# Minibinder variants against a Rhodococcus equi virulence-associated protein from Halomonas

The surface covered by the starting binder combined a hydrophobic loop with strands rich in glycine, alanine and serine. It belonged to a Halomonas protein annotated as a Rhodococcus equi virulence-associated protein, possibly a single domain of it. All structures and outcomes here were computed, and none was checked by experiment.

Target sequence: MNAPLIIDKQLIAHDFRVAMHGKLEPEKIYDVTKTLVASRKSYPAKGSLASLIFYLKFQLNITDGKSFDGHAGSASSPGGGTFFGHVYTDDLERLYRDTVSFEFQATPVYLSILYFDSHSKLLGHFQTGAVSIVTGVGGGKGKWH

Starting binder, a 91-residue helical minibinder: QTFRDLYERFKRLFKKNKKKFASFFGDDFADFDFVEEVFKALEKLKDLEGSKEMLKQSLESAEEYAKSGDKGKKAFAEFSADFIKEFLKLL

In silico complex, binder last:
Amino acid sequence: MNAPLIIDKQLIAHDFRVAMHGKLEPEKIYDVTKTLVASRKSYPAKGSLASLIFYLKFQLNITDGKSFDGHAGSASSPGGGTFFGHVYTDDLERLYRDTVSFEFQATPVYLSILYFDSHSKLLGHFQTGAVSIVTGVGGGKGKWH
Amino acid sequence: QTFRDLYERFKRLFKKNKKKFASFFGDDFADFDFVEEVFKALEKLKDLEGSKEMLKQSLESAEEYAKSGDKGKKAFAEFSADFIKEFLKLL
């Protein structure tokens, strides 16, 4: 029963490792893939991003939940679009309350967004294997409403 | 001539022009350390094979946006193009 979900996380983790090889430090690749596989609760979400050169705006809405708005500086290709995936967090209320910053990693076929509190503690993350029209990495600030 | 020297130069230039950029991007942009985030991202990618092509695509985009009639967008695009040209010399 859980095999499709488990397979999806492992596939996303594999695609992330392949895509980020040589782009992120091996330790960071390991940490992200470990967190990706370990998350226990997931929440469907849809979002969008738009770019102007290295400036990005992100929006993400958790189904029946709050919406995230953020902006980033990045090293990424020009682009924009919409995407669907899941937010993973063990404490949704803490994610909503304490998020102040985020990082993202994207390839043509993968997007990962990591959410942090003021002490750089990972509160949750968004993962999708949907086609992304932005390739690169970046970070910035944002909050849930 | 180092990555650090380029960072410091463009951080100073960004601060000098911040009001001009903020007129296009709004208040959140003014309180956001955009240049630091860009350089952290580029530092992760500076030695990667695909980085030159991505930066060339970004330069083309910046040069297109530099034709804008909006003074803030134009100024940001010109700043970005100058930065990309200098960064490409380091690769």

Each variant was compared with the parent sequence, meaning the best design up to that point. Residues belong to the binder unless labelled as the target's.

## D28T/L45Q

In the D28T/L45Q variant, predicted binding was far weaker than in the parent sequence. D28 in helix 2 had rested against target H71, while L45 in helix 3 had only grazed target A75. Threonine removed a charge and added a branch near the backbone, and glutamine made a greasy position polar. The variant had no reliable placement on the target, so neither mutation could be singled out.

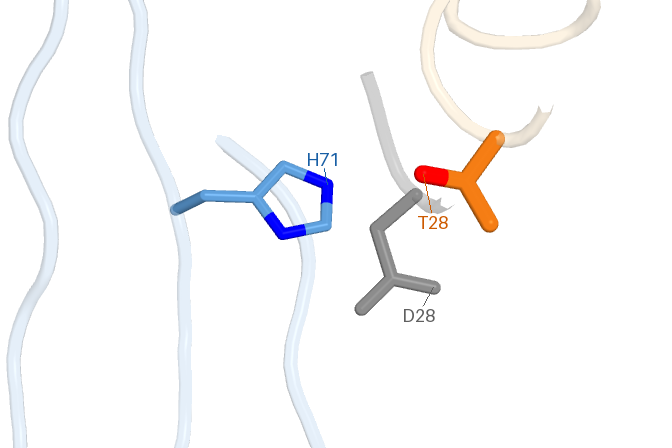
D28T near target H71, with the variant laid onto the parent's pose; old side chains are gray, new ones orange and target residues blue. In every panel, a dashed line is a polar contact in that particular model; a bond that most other predictions lack is treated as absent in the text.

## F32N/V38K/A41S

Carrying F32N/V38K/A41S, the binder was predicted to engage the target much less readily. F32, in a loop, had covered target H71, A72 and G140. In helix 3, V38 had met target F54 and G73, and A41 target S74, A75 and V137. No dependable pose emerged, plausibly because polar or charged groups were costly to bury against these flat strands.

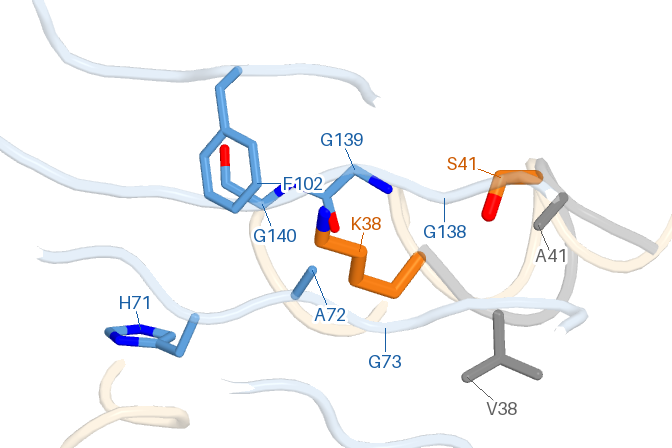
V38K and A41S, laid onto the parent's pose, with target H71–G73 and G138–G140.

## Q57W/S61L

Predicted affinity after Q57W/S61L was reduced. Both helix 4 positions kept their contact with target P78, and L61 also reached target I53. However, the hydrogen bond from S58 to the backbone of target S76 disappeared. The added bulk may have shifted the helix, costing more than the hydrophobic contact returned.

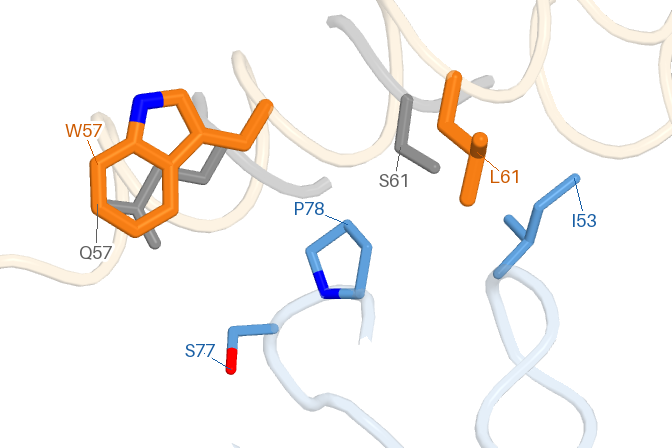
Q57W and S61L beside target I53, S77 and P78.

## E37D/K44Y/S61G

In the model, E37D/K44Y/S61G appeared to compromise binding severely. E37 in helix 3 had lain over target G73 and G139, K44 against target V137, and S61 against target P78. Tyrosine removed a positive charge that had sat near target K28, yet the complex could not be placed with confidence. Shortening E37 or putting helix-destabilizing glycine at 61 might have outweighed any relief.

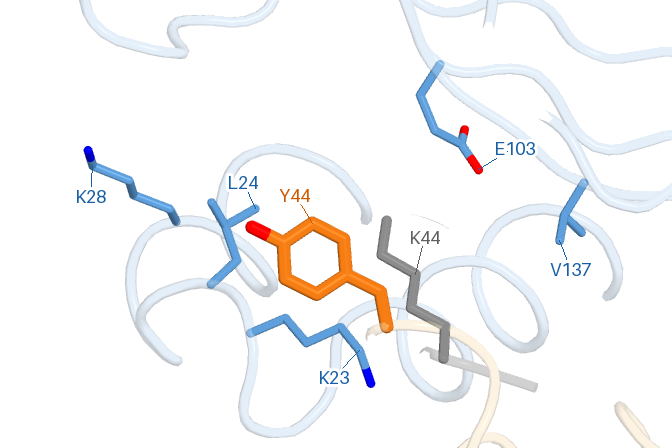
K44Y with target K23, K28, E103 and V137.

## V38L/M54L

V38L/M54L was worth a look because it sharply impaired predicted binding. V38 had fitted against target F54 and G73, and M54 in helix 4 had stretched along target A75, S76 and S77. Both positions stayed hydrophobic, but no trustworthy pose remained. Shape probably mattered, since leucine is longer than valine and less pliable than methionine.

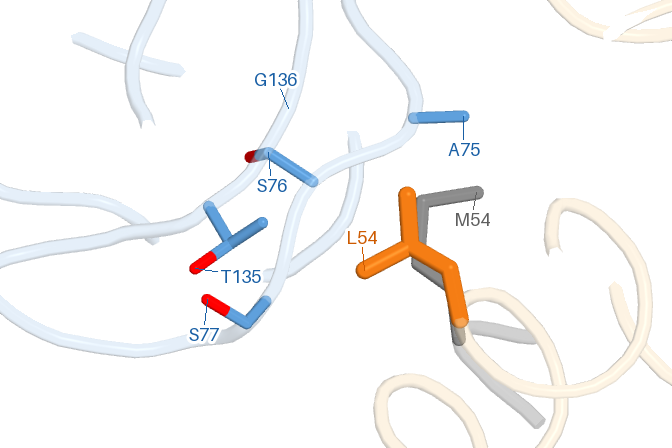
M54L with target A75–S77, T135 and G136.

## F25Y/M54S

With F25Y/M54S, predicted binding weakened greatly. F25 in helix 1 had touched target L52 and Y55, where tyrosine added a hydroxyl that would need a partner if buried. Serine removed most of the side chain that had covered target A75–S77. The pose was again unresolved, and the parent sequence stayed unchanged.

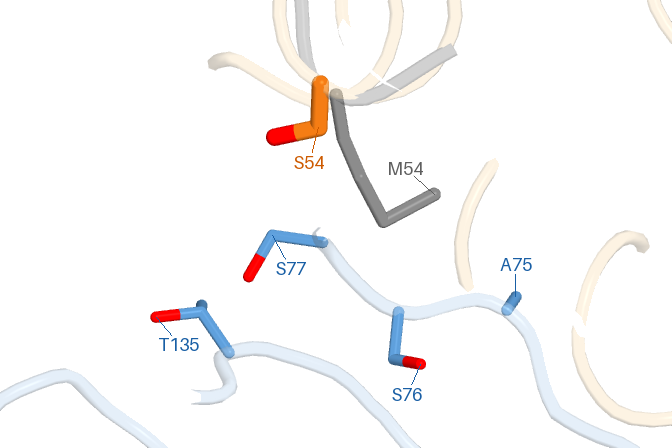
M54S, laid onto the parent's pose, near target A75–S77 and T135.

## K44R/S58M/S80N

In the K44R/S58M/S80N variant, predicted binding was stronger than in the parent sequence. K44 had touched target V137 while sitting near the like charge of target K28. R44 kept V137, reached target M20, formed a salt bridge with target E103 and hydrogen-bonded to the backbone of target F104 and G138. Arginine's broad guanidinium group can serve several acceptors at once.

M58 traded serine's hydrogen bond for nonpolar contact with target I53, A75 and S76. In helix 5, N80 retained serine's contact with target I53 and added target F54, including a backbone hydrogen bond. Any of these could have contributed, and all three mutations were carried forward.

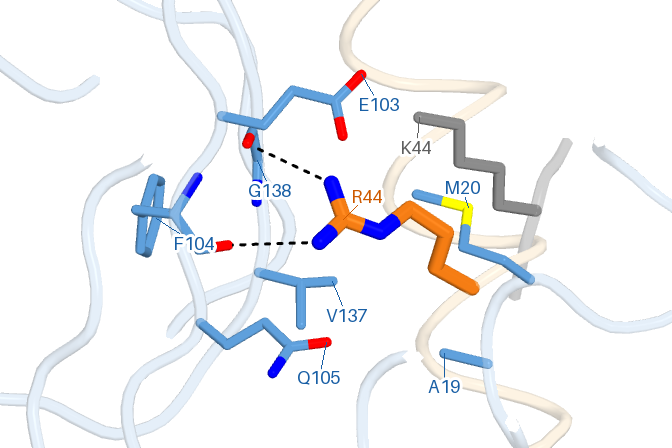
K44R with target M20, E103, F104, V137 and G138.

## K20E/E37D/Y65E

Carrying K20E/E37D/Y65E, the binder was predicted to engage the target less readily. Position 20 in helix 1 made no lasting contact with either charge. The shorter D37 kept target G73 but lost G139. Y65 in helix 4 had covered target L52, I53 and P78, whereas glutamate held none of them. Uncovering that hydrophobic patch was a likely cost, though hydrogen bonds from D28 and D31 also vanished.

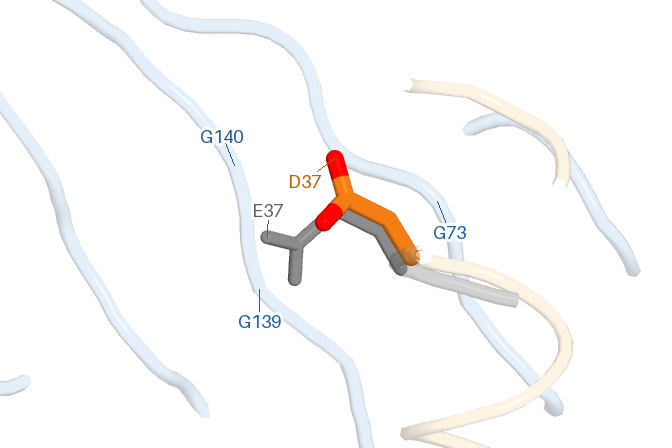
E37D with target G73, G139 and G140.

## A41S/R44D/L45M

Predicted affinity after A41S/R44D/L45M was greatly reduced, and no credible pose was found. Aspartate could not replace arginine as a hydrogen-bond donor, and it brought negative charge toward target E103. Serine added polarity where A41 had nestled against target A75 and V137, while methionine altered the L45 contact with target A75. The charge reversal was the most obvious suspect, but was not isolated.

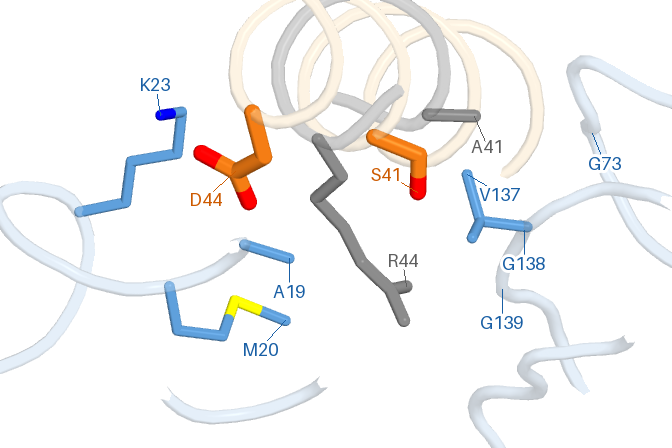
R44D and A41S, laid onto the parent's pose, with target M20, G73 and V137–G139.

## F32P/F34V/V38A

In the model, F32P/F34V/V38A appeared to compromise binding heavily. F32 had spanned target H71, A72, G140 and K141, while F34 and V38 in helix 3 had shared target F54 and G73. All three side chains shrank, and proline also constrained the loop. The lack of a settled pose was consistent with too much nonpolar surface being removed at once.

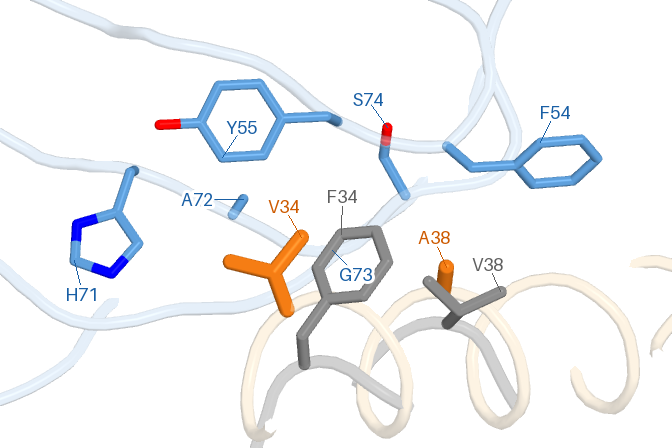
F34V and V38A with target F54, Y55 and H71–S74.

## F25L/F34V

F25L/F34V was worth a look because it improved predicted binding. L25 kept target Y55 but released L52, which F24 now touched. V34 only brushed the target F54, Y55 and G73 surface that F34 had occupied, and F32 gained contact with target Y55. The smaller side chains may have let neighbouring rings settle in, although hydrogen bonds from D28 and D31 were lost.

Both mutations entered the parent sequence. The result suggested that F34V alone had not caused the preceding variant's decline.

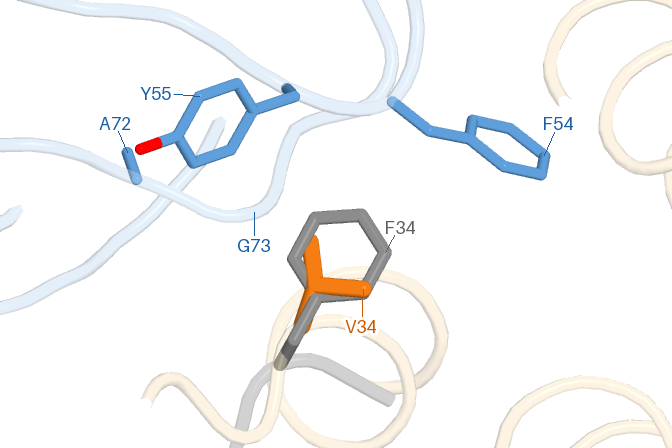
F34V with target F54, Y55, A72 and G73.

## L25G/A41L/F76I

With L25G/A41L/F76I, predicted binding weakened drastically, leaving no convincing pose. Glycine removed the side chain that had met target Y55. Leucine probably crowded the close approach of A41 to target S74, A75 and V137. In helix 5, isoleucine replaced a ring that had bridged target L52, F54 and Y55.

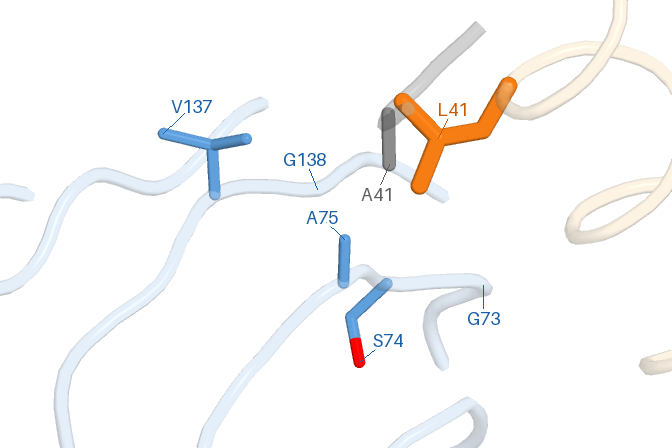
A41L with target G73–A75, V137 and G138.

## L48R/F83M

In the L48R/F83M variant, predicted binding was weaker than in the parent sequence. Loop residue L48 had leaned on target A19, whereas arginine merely skimmed target D15, Q105 and V137, forming no salt bridge. M83 in helix 5 still touched target F54, but without an aromatic face. The salt bridge between D47 and target K23 also disappeared, suggesting that this edge of the interface had moved.

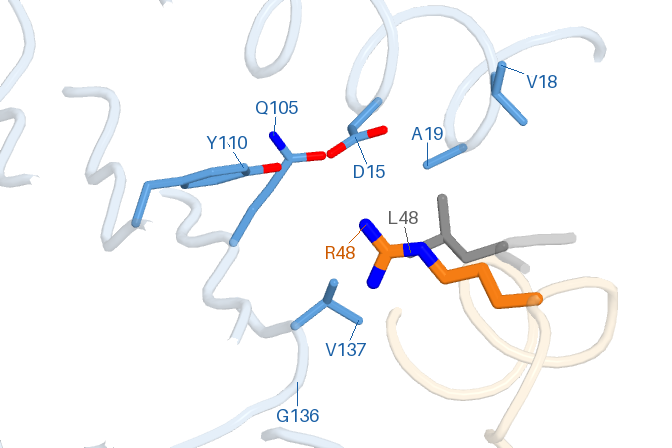
L48R with target D15, A19, Q105 and V137.

## D28V/F76H

Carrying D28V/F76H, the binder was predicted to engage the target far less readily. V28 made fuller contact with target Y55 and H71 than aspartate had. H76 hydrogen-bonded to the backbone of target L52 but gave up target F54 and Y55, and N80 lost its backbone hydrogen bond to target F54. The new polar contact apparently did not compensate for disturbing this hydrophobic cluster.

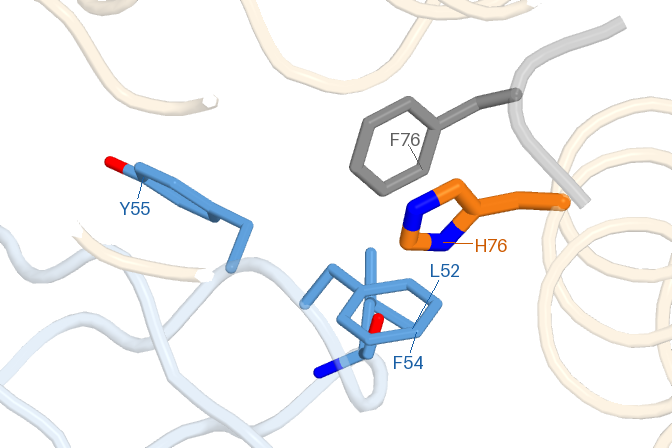
F76H with target L52, F54 and Y55.

## E43Q/L45Q/N80Q

Predicted affinity after E43Q/L45Q/N80Q was essentially unchanged. In helix 3, Q43 still touched target K23, and Q45 remained as peripheral as leucine. Q80 lost target I53 but preserved the backbone hydrogen bond to target F54, so either amide seemed able to serve there. The tolerance of L45Q pointed toward D28T in the first variant, though the background had since changed. The parent sequence was retained.

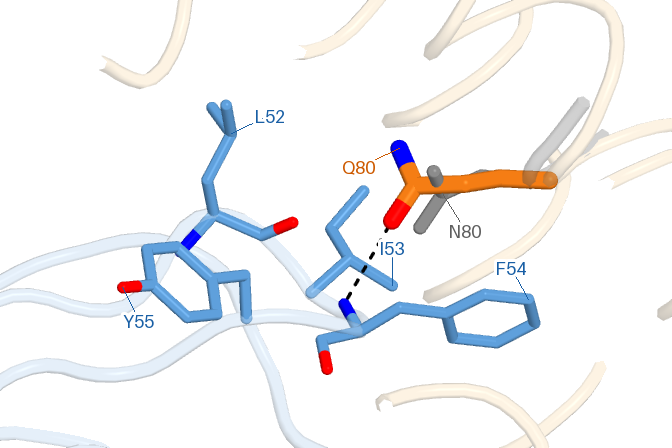
N80Q with target L52–Y55.

## L25A/F32Y/V34A

In the model, L25A/F32Y/V34A appeared to compromise binding badly, and the pose became uncertain. The alanines cut back positions 25 and 34, both near target Y55, perhaps leaving a cavity. Tyrosine added a hydroxyl to a ring that had fitted among target Y55, H71–G73 and G140. Whatever room the earlier trimming had made, it did not extend to this combination.

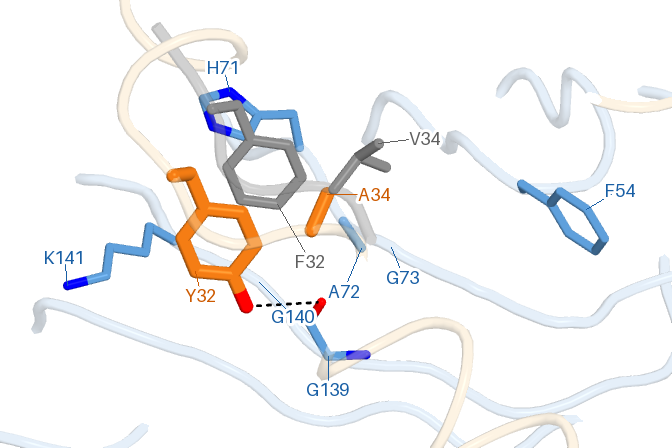
F32Y and V34A with target F54, H71–G73 and G139–K141.

## F76N/F83Y

F76N/F83Y was worth a look because it strongly impaired predicted binding. N76 kept only a glancing contact with target L52, abandoning target F54 and Y55. Y83 still met target F54, but F79 no longer did. As with isoleucine and histidine, a large predicted loss accompanied the removal of F76, suggesting that its broad nonpolar ring mattered.

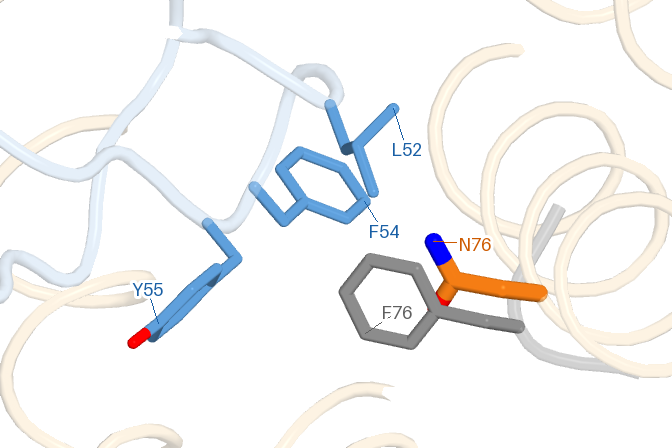
F76N with target L52, F54 and Y55.

## F24W/L25M

With F24W/L25M, predicted binding weakened. In helix 1, W24 touched target L52 just as phenylalanine had, and M25 reached target L52 as well as Y55. The contacts did not explain the decline, and neither mutation was kept.

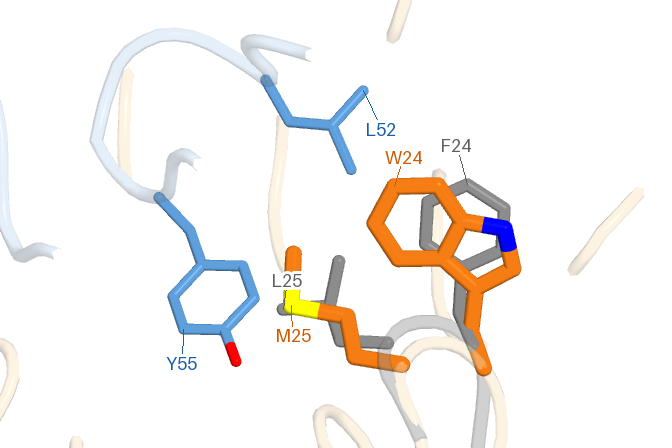
F24W and L25M beside target L52 and Y55.

## The final design and what the predictions favored

The best design carried F25L/F34V/K44R/S58M/S80N. It was predicted to bind far better than the starting binder, with a confidently modelled interface.

Final sequence: QTFRDLYERFKRLFKKNKKKFASFLGDDFADFDVVEEVFKALERLKDLEGSKEMLKQMLESAEEYAKSGDKGKKAFAEFNADFIKEFLKLL

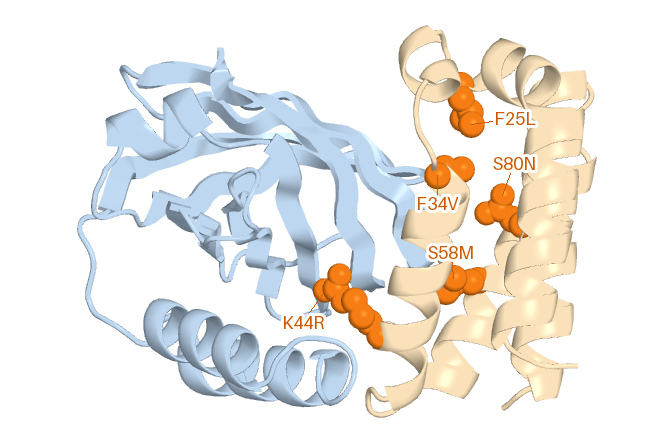
The final complex, with the target pale blue, the binder pale orange and side chains that differ from the start as orange spheres.

The predictions favored a nonpolar cover over target L52, I53, F54 and Y55. It came from phenylalanines at 24, 32, 76, 79 and 83, together with Y65 and M58, with the smaller L25 and V34 fitting alongside. Over the flat strands they favored compact V38 and A41, with flexible M54 nearby.

The favored polar groups had specific partners: R44 reached target E103 and nearby backbone, an amide at 80 bonded to the backbone of target F54, and D47 paired with target K23. Positions 43 and 45 tolerated glutamine.

The predictions disfavored variants that replaced F32 or F76, changed the size or polarity of V38 or A41, put acid at 44 or 65, or cut position 25 down to alanine or glycine. Because mutations always came in groups, these preferences were inferences, best supported where the same position was changed repeatedly with similar results.